Scientist: The target is a DUF1642 domain-containing protein from Lactobacillaceae, or possibly one domain of it: MFKKYYKTSAIKAEQFDGSKRMIDKYGICRYAQYGYTGPEHWEIRTNNGWVGVYAGDWIATDDNGKCWPITDDVFKQRYAELPMIPKYVAEFIKGEKEGKHPLVGAIVAAEYEKSGYWIAYHSNQFARAWLDGYQVGTDRGELN

The starting design is a 93-residue minibinder: MVDILGRIQALLLIIKERFPGISDETLEEFAERSDPLLKEAAEISEEEFEKRLEEIFDDMGSEDLKNPEIREDLKAVAQFLFRIFKRPAEAAQ

Structure prediction before any mutation:
């Protein structure tokens, strides 16, 4: 009988725009073949050798730093962005999980803190963050 | 608009981390039965809320509720939301 599983780690991904910044960042190389006169062609090094990458593809990176390209259609079909939560909520989750506190202990601790108010009013985001993982801060200048 | 039912349902999913065998039906029924009580949090006492929670457990026919630890976790989620919703957001500052 099969059991259902989910991966325990997220990936980082960045959509390739063909810029020098991303080419340098990911060690992307120009495809060069004698006599080639077609459109510009790029390749990225993966565990399975050099693989073509085009603007609009996503470059995924795992926890080990390994990179691979994913087409835009496949990426949008198979991946979802993790919920964005405030830093103080992330610190709350991290602390409760490091202390191995069950839901009861976490909820009691949160009731008298700013985290409890956020949790009650953003329960869907909190549940996803607790169960699946999260991102911290906002695009509006979260530094460090 | 405040979607209290959705908030209850979301937090109840975390209980599955501790009790992965709990049925979806038990969680859904508890959320549906506790939702009206939570909507009236400002108008009822915590003692009355707890009394009605025990009545909900008594009325539900779920085998999962024979486990007192499951009941305790369900009650903790409901009480947490009750206490927060009983106090207006402005008063929480």

How does it sit?

Colleague: All structures and outcomes here are computed, not measured. The binder lays helices 1 and 4 against a mostly helical patch running from target Pro102 to Leu131, so every residue we number above 100 is the target's. On helix 1, Arg7 and Ala10 lie near Ser123, while Leu11 and Ile14 meet hydrophobic residues including Phe126. On helix 4, Phe80, Ile84 and Phe85 cover the stretch from Ile107 to Tyr121, and Arg83 and Arg87 form salt bridges with Glu111.

Scientist: Take that as the baseline. If I14V+I84M were made, would binding suffer?

Colleague: No, it is predicted to hold steady, so the baseline stays. The shorter Val14 keeps target Leu103 and Ala127, gives up Phe126 and Trp130, and picks up Leu131. Met84 keeps isoleucine's contacts and adds Glu111. Some packing disappears at binder Leu11, Ala76 and Val77. Both positions remain hydrophobic, which may be why the pair is tolerated.

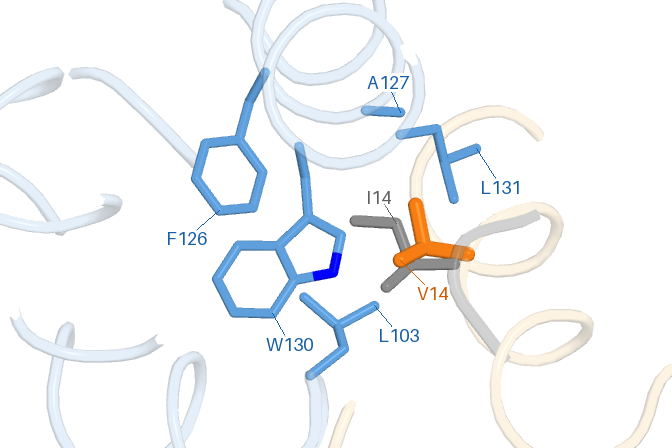
I14V beside target Leu103, Phe126, Ala127, Trp130 and Leu131, with the old side chain gray, the new one orange and target residues blue. These views use one predicted model apiece and draw its polar contacts as dashes; the description keeps to bonds found in a majority of the models.

Scientist: Tell me whether A10G affects binding.

Colleague: It doesn't appear to in the predictions, and Ala10 stays. Its methyl group rests on target Ser123 and Asn124, whereas glycine only grazes them and Ala127. Nearby, the binder gains a backbone hydrogen bond between Arg7 and Ser123 but loses the one from Glu17 to Trp130. The methyl seems dispensable.

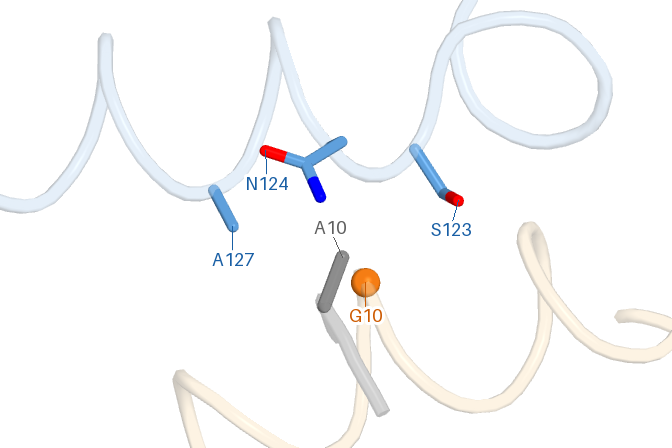
A10G beside target Ser123, Asn124 and Ala127.

Scientist: Is the binder worse than the baseline after A10Q+A76Q?

Colleague: Yes, it is predicted to bind worse, and the variant is dropped. Ala10 sits against target Ser123 and Asn124, and Ala76 on helix 4 against Val104. The variant has no reliable placement, so its contacts are unknown. Long, polar glutamine may not fit where alanine lies close to the target, but either edit could be responsible.

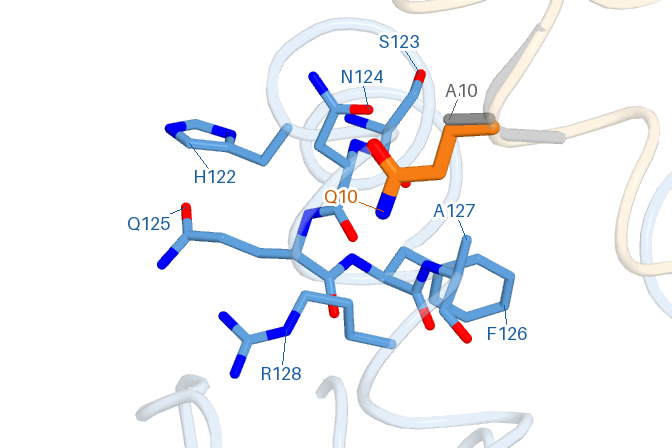
A10Q laid onto the baseline's pose, with target residues His122 through Arg128.

Scientist: Is binding lost with D73A+F85R?

Colleague: Yes, predicted binding declines, so neither edit is kept. On helix 4, Asp73 touches target Val104 and Phe85 rests against Tyr121. The new arrangement is uncertain. Trading an aromatic ring for a flexible, charged arginine could cost packing, though I can't separate that from shortening Asp73.

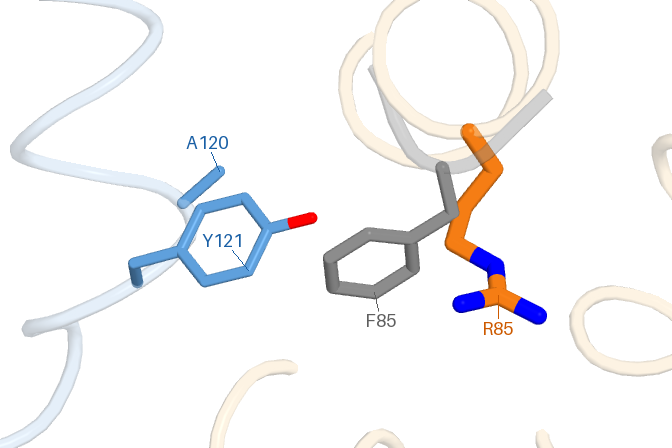
F85R beside target Ala120 and Tyr121.

Scientist: Would binding suffer with R7N+A10G?

Colleague: No, the prediction is about level, and the baseline stands. Arg7 lies along target Tyr121 and Ser123. Asn7 leaves Tyr121 but stays against Ser123 and hydrogen-bonds to its backbone, while Gly10 again makes only glancing contact. A short amide appears able to stand in for arginine here.

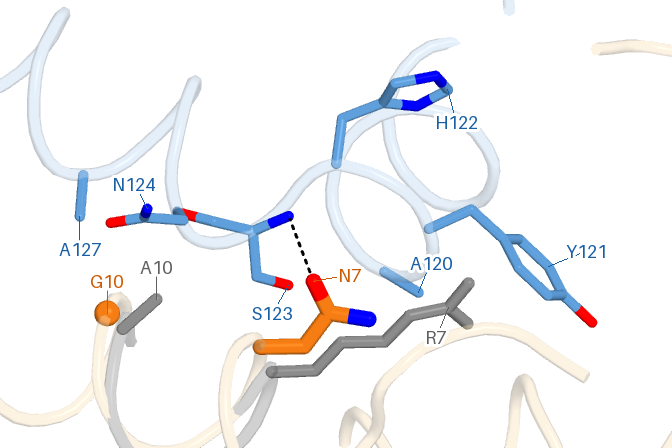
R7N+A10G with target Ala120 through Asn124, and Ala127.

Scientist: Does A10V+E72D affect binding?

Colleague: It seems to: modelled binding weakens, and the pair is set aside. Ala10 fits against target Ser123 and Asn124, while Glu72 on helix 4 only brushes Val104. There is no dependable pose to inspect. Glycine is tolerated at position 10 and both variants with larger residues there do worse, which suggests limited room, although each carries a second edit.

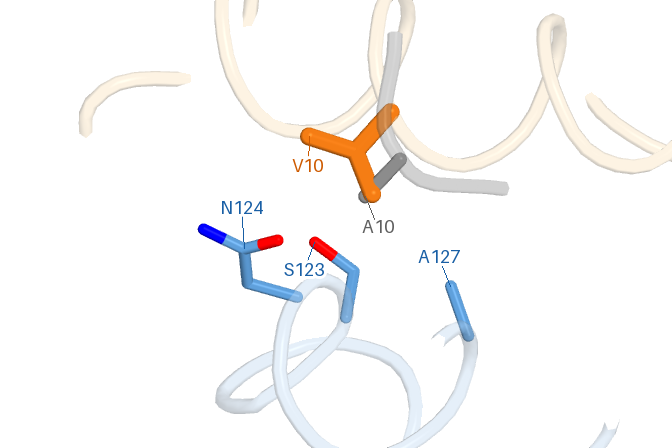
A10V beside target Ser123, Asn124 and Ala127.

Scientist: Is it a worse binder after A92F?

Colleague: No, it is expected to bind about the same, so Ala92 remains. At the end of helix 4, alanine scarcely reaches target Tyr117, and phenylalanine settles against it. Meanwhile binder Ala76 and Val77 lose their contacts with Val104 and Leu103. The added packing at the edge brings no apparent net benefit.

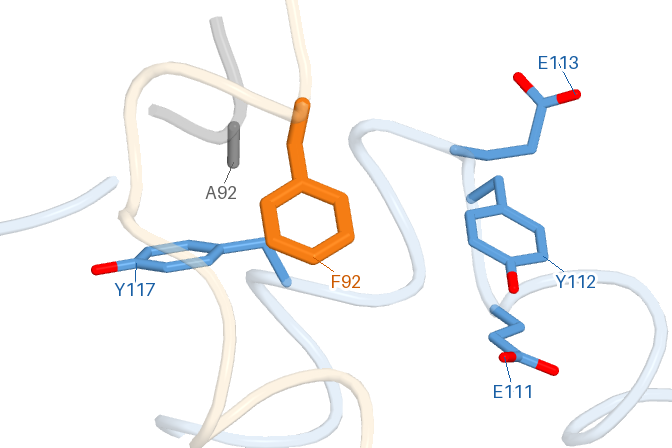
A92F, with the old binder laid onto the new pose, near target Glu111, Tyr112, Glu113 and Tyr117.

Scientist: Is binding lost with R7M+I14K?

Colleague: Yes, computed binding falls, and the baseline is unchanged. Methionine removes Arg7's polar end from beside target Tyr121 and Ser123. Lysine puts a charge where Ile14 nestles among Leu103, Phe126, Ala127 and Trp130. Burying a charge is usually costly, but with paired edits and no trustworthy pose, that is only a candidate explanation.

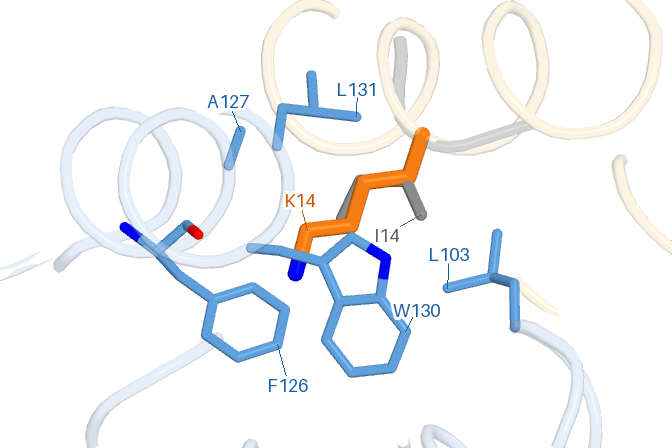
I14K laid onto the baseline's pose, among target Leu103, Phe126, Ala127, Trp130 and Leu131.

Scientist: If F85Y were made, would binding suffer?

Colleague: No, it is actually predicted to improve, and this variant becomes the baseline. Phe85 only packs against target Tyr121. Tyrosine keeps that contact, adds packing on Ala120 and hydrogen-bonds to its backbone, although binder Val77 slips off Leu103. The likely advantage is a hydroxyl that finds a partner without sacrificing the ring.

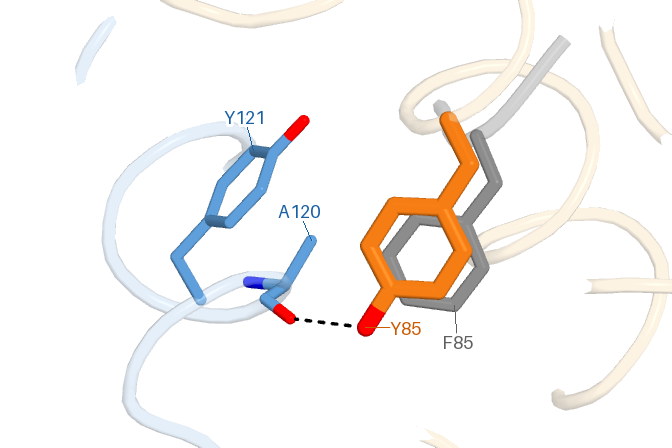
F85Y beside target Ala120 and Tyr121.

Scientist: Tell me whether R7L affects binding on that background.

Colleague: It seems to: predicted binding weakens sharply, so Arg7 stays. Arginine lies on target Tyr121 and Ser123, and the leucine variant can't be placed with confidence. This edit stands alone, so the loss belongs to position 7. Since asparagine is tolerated and methionine appears in a weaker variant, I infer that the site prefers a side chain able to hydrogen-bond.

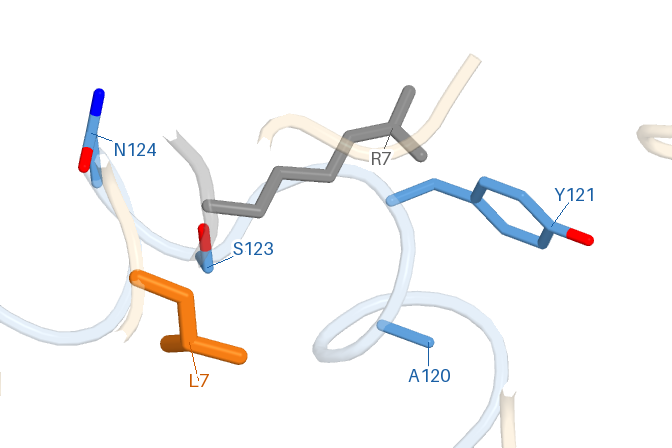
R7L beside target Ala120, Tyr121, Ser123 and Asn124.

Scientist: Is the binder worse after R87I+Q93Y?

Colleague: Yes, far worse by prediction, and both edits are discarded. In this baseline, Arg87 on helix 4 rests against target Tyr112, while the terminal Gln93 has no stable contact. No convincing pose emerges. Isoleucine lacks arginine's reach and its charge near the acidic Glu111, which could matter, but Tyr93 may contribute too.

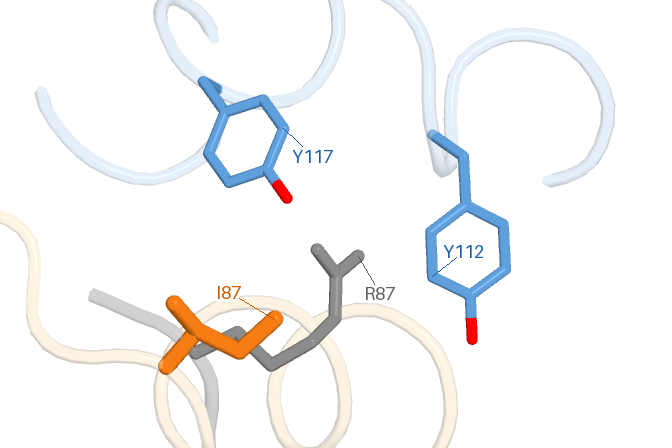
R87I laid onto the baseline's pose, near target Tyr112 and Tyr117.

Scientist: Is binding lost with F80M?

Colleague: Yes, modelled binding drops steeply, so Phe80 is retained. Its ring sits in the middle of helix 4's contact face, against target Ile107, Glu111, Gly116, Ile119 and Ala120. The variant's pose is unresolved. Methionine is also hydrophobic, so the site probably needs the breadth and rigidity of the ring.

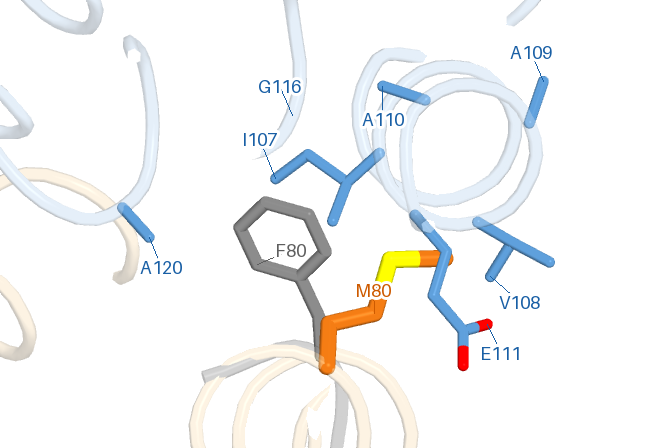
F80M laid onto the baseline's pose, with target Ile107 through Glu111, Gly116 and Ala120.

Scientist: Would binding suffer with F80I+L81I?

Colleague: Yes, it is predicted to suffer badly, and the baseline holds. Phe80 again loses its ring, and binder Leu81, which touches target Ala120, becomes a beta-branched residue less suited to a helix. The new contacts can't be established. The result fits a need for the ring, though L81I is not tested alone.

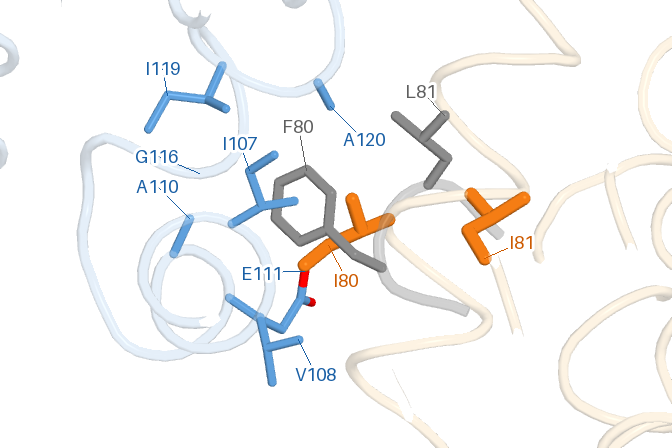
F80I+L81I with target Ile107, Val108, Ala110, Glu111, Gly116, Ile119 and Ala120.

Scientist: Does P88S affect binding?

Colleague: It seems to: computed binding improves, and Ser88 joins Tyr85 in the baseline. Pro88, late in helix 4, hardly meets target Tyr121, whereas serine hydrogen-bonds to it. That bond plausibly explains the gain, and removing a proline may also ease the helix.

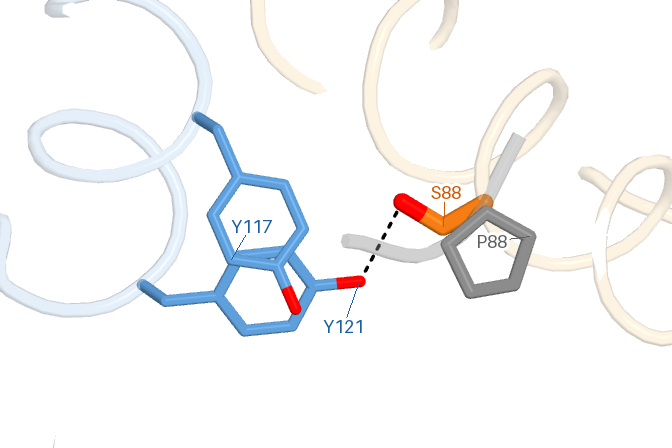
P88S beside target Tyr117 and Tyr121.

Scientist: Is it a worse binder after R7N+I15V?

Colleague: No, it is predicted to bind better, and both edits are carried forward. Asn7 gives up arginine's contact with target Tyr121, keeps Ser123, and this time hydrogen-bonds to the backbone of Ala120. Further along helix 1, Ile15 has only a light touch on Leu103 in the baseline, and the smaller Val15 packs against it. Binder Val2 also meets Tyr121, and Glu17 meets Leu131. Helix 1 may be seating better, but neither edit is isolated, and R7N with A10G makes no difference on the starting design.

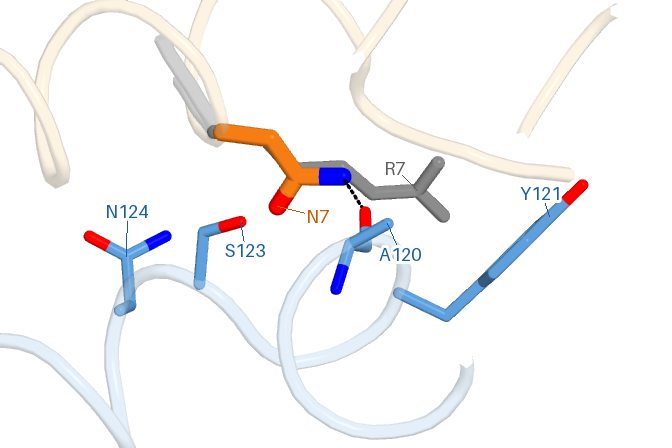
R7N beside target Ala120, Tyr121, Ser123 and Asn124.

Scientist: Is binding lost with R18E+F19H?

Colleague: No, the prediction shows a gain, making this the baseline. At the end of helix 1, Arg18 just skims target Pro102 and Val104. Glu18 packs against Pro102 and Leu103 and hydrogen-bonds to the Leu103 backbone. A carboxylate suits an exposed backbone NH near the start of a target helix. Loop position 19 has no lasting target contact before or after. Elsewhere, binder Ile84 and Arg87 gain packing, while Glu17 loses its bond to Trp130 and Phe80 a contact with Ala110. Glu18 offers the visible explanation, but the gain belongs to the pair.

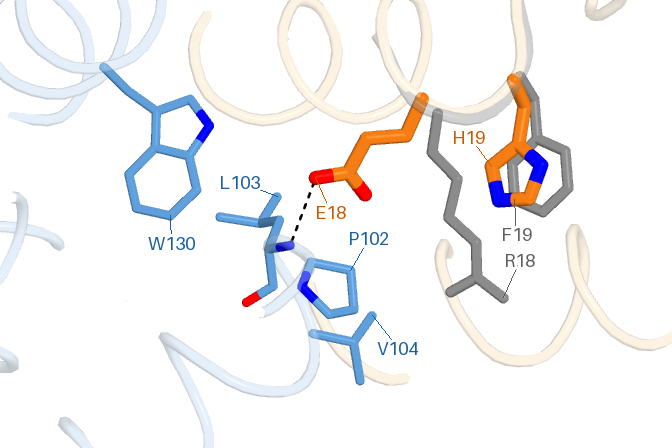
R18E+F19H with target Pro102, Leu103, Val104 and Trp130.

Scientist: If I14P+E17S were made, would binding suffer?

Colleague: Yes, it is expected to suffer, so the variant is dropped. Pro14 keeps target Leu103, Ala127, Trp130 and Leu131 but loses Phe126, and Ser17 largely withdraws from Leu131. The variant with Val14 also loses Phe126 yet holds level, so that contact alone is an unlikely cause. Proline may strain helix 1, and shortening Glu17 may add to the cost.

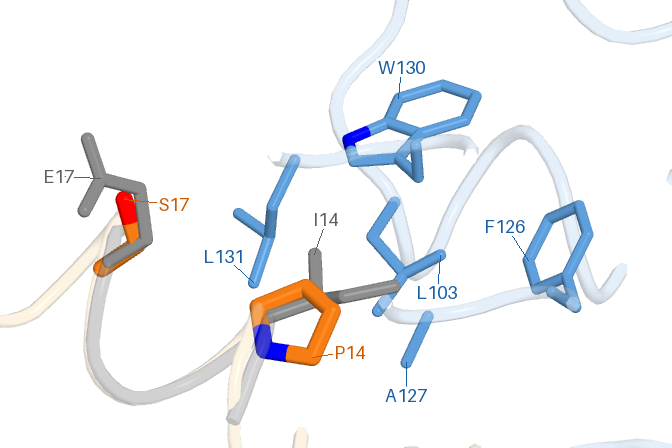
I14P+E17S with target Leu103, Phe126, Ala127, Trp130 and Leu131.

Scientist: Which design comes out best overall?

Colleague: The one carrying R7N+I15V+R18E+F19H+F85Y+P88S. It is predicted to bind far better than the start, with a confidently modelled interface. Its sequence is: MVDILGNIQALLLIVKEEHPGISDETLEEFAERSDPLLKEAAEISEEEFEKRLEEIFDDMGSEDLKNPEIREDLKAVAQFLFRIYKRSAEAAQ

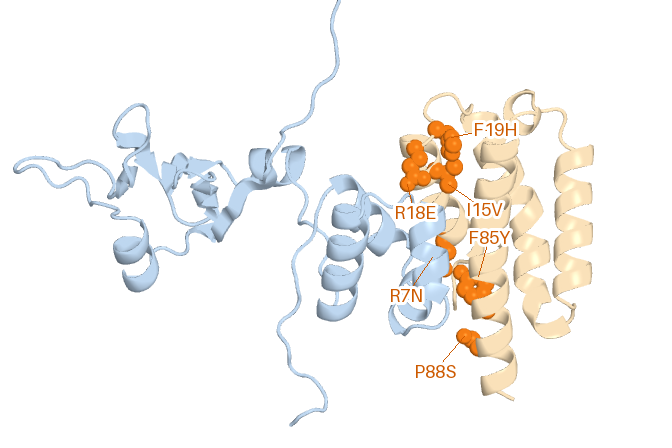
The whole final complex, with the target pale blue, the binder pale orange and side chains that differ from the start as orange spheres.

Scientist: So what does this target want from a binder?

Colleague: The predictions favor a hydrophobic center with well-placed polar groups around it. Keep the aromatic Phe80 against target Ile107 and Ile119, supported by nonpolar residues at 81 and 84. Keep Leu11 and a helix-compatible hydrophobic residue at 14 facing the patch around Leu103 and Phe126. Position 10 seems best left small, and Arg83 and Arg87 complement target Glu111.

Around that center, the favored designs add hydrogen bonds: Tyr85 and Asn7 to the target's Ala120 backbone, Ser88 to Tyr121, and Glu18 to the Leu103 backbone. Only Tyr85 and Ser88 show their benefit as single edits.

The clearest things to avoid are losing the ring at 80 and putting leucine at 7. With less certainty, because these come in pairs, the predictions also disfavor bulk at 10, lysine or proline at 14, arginine at 85 and isoleucine at 87.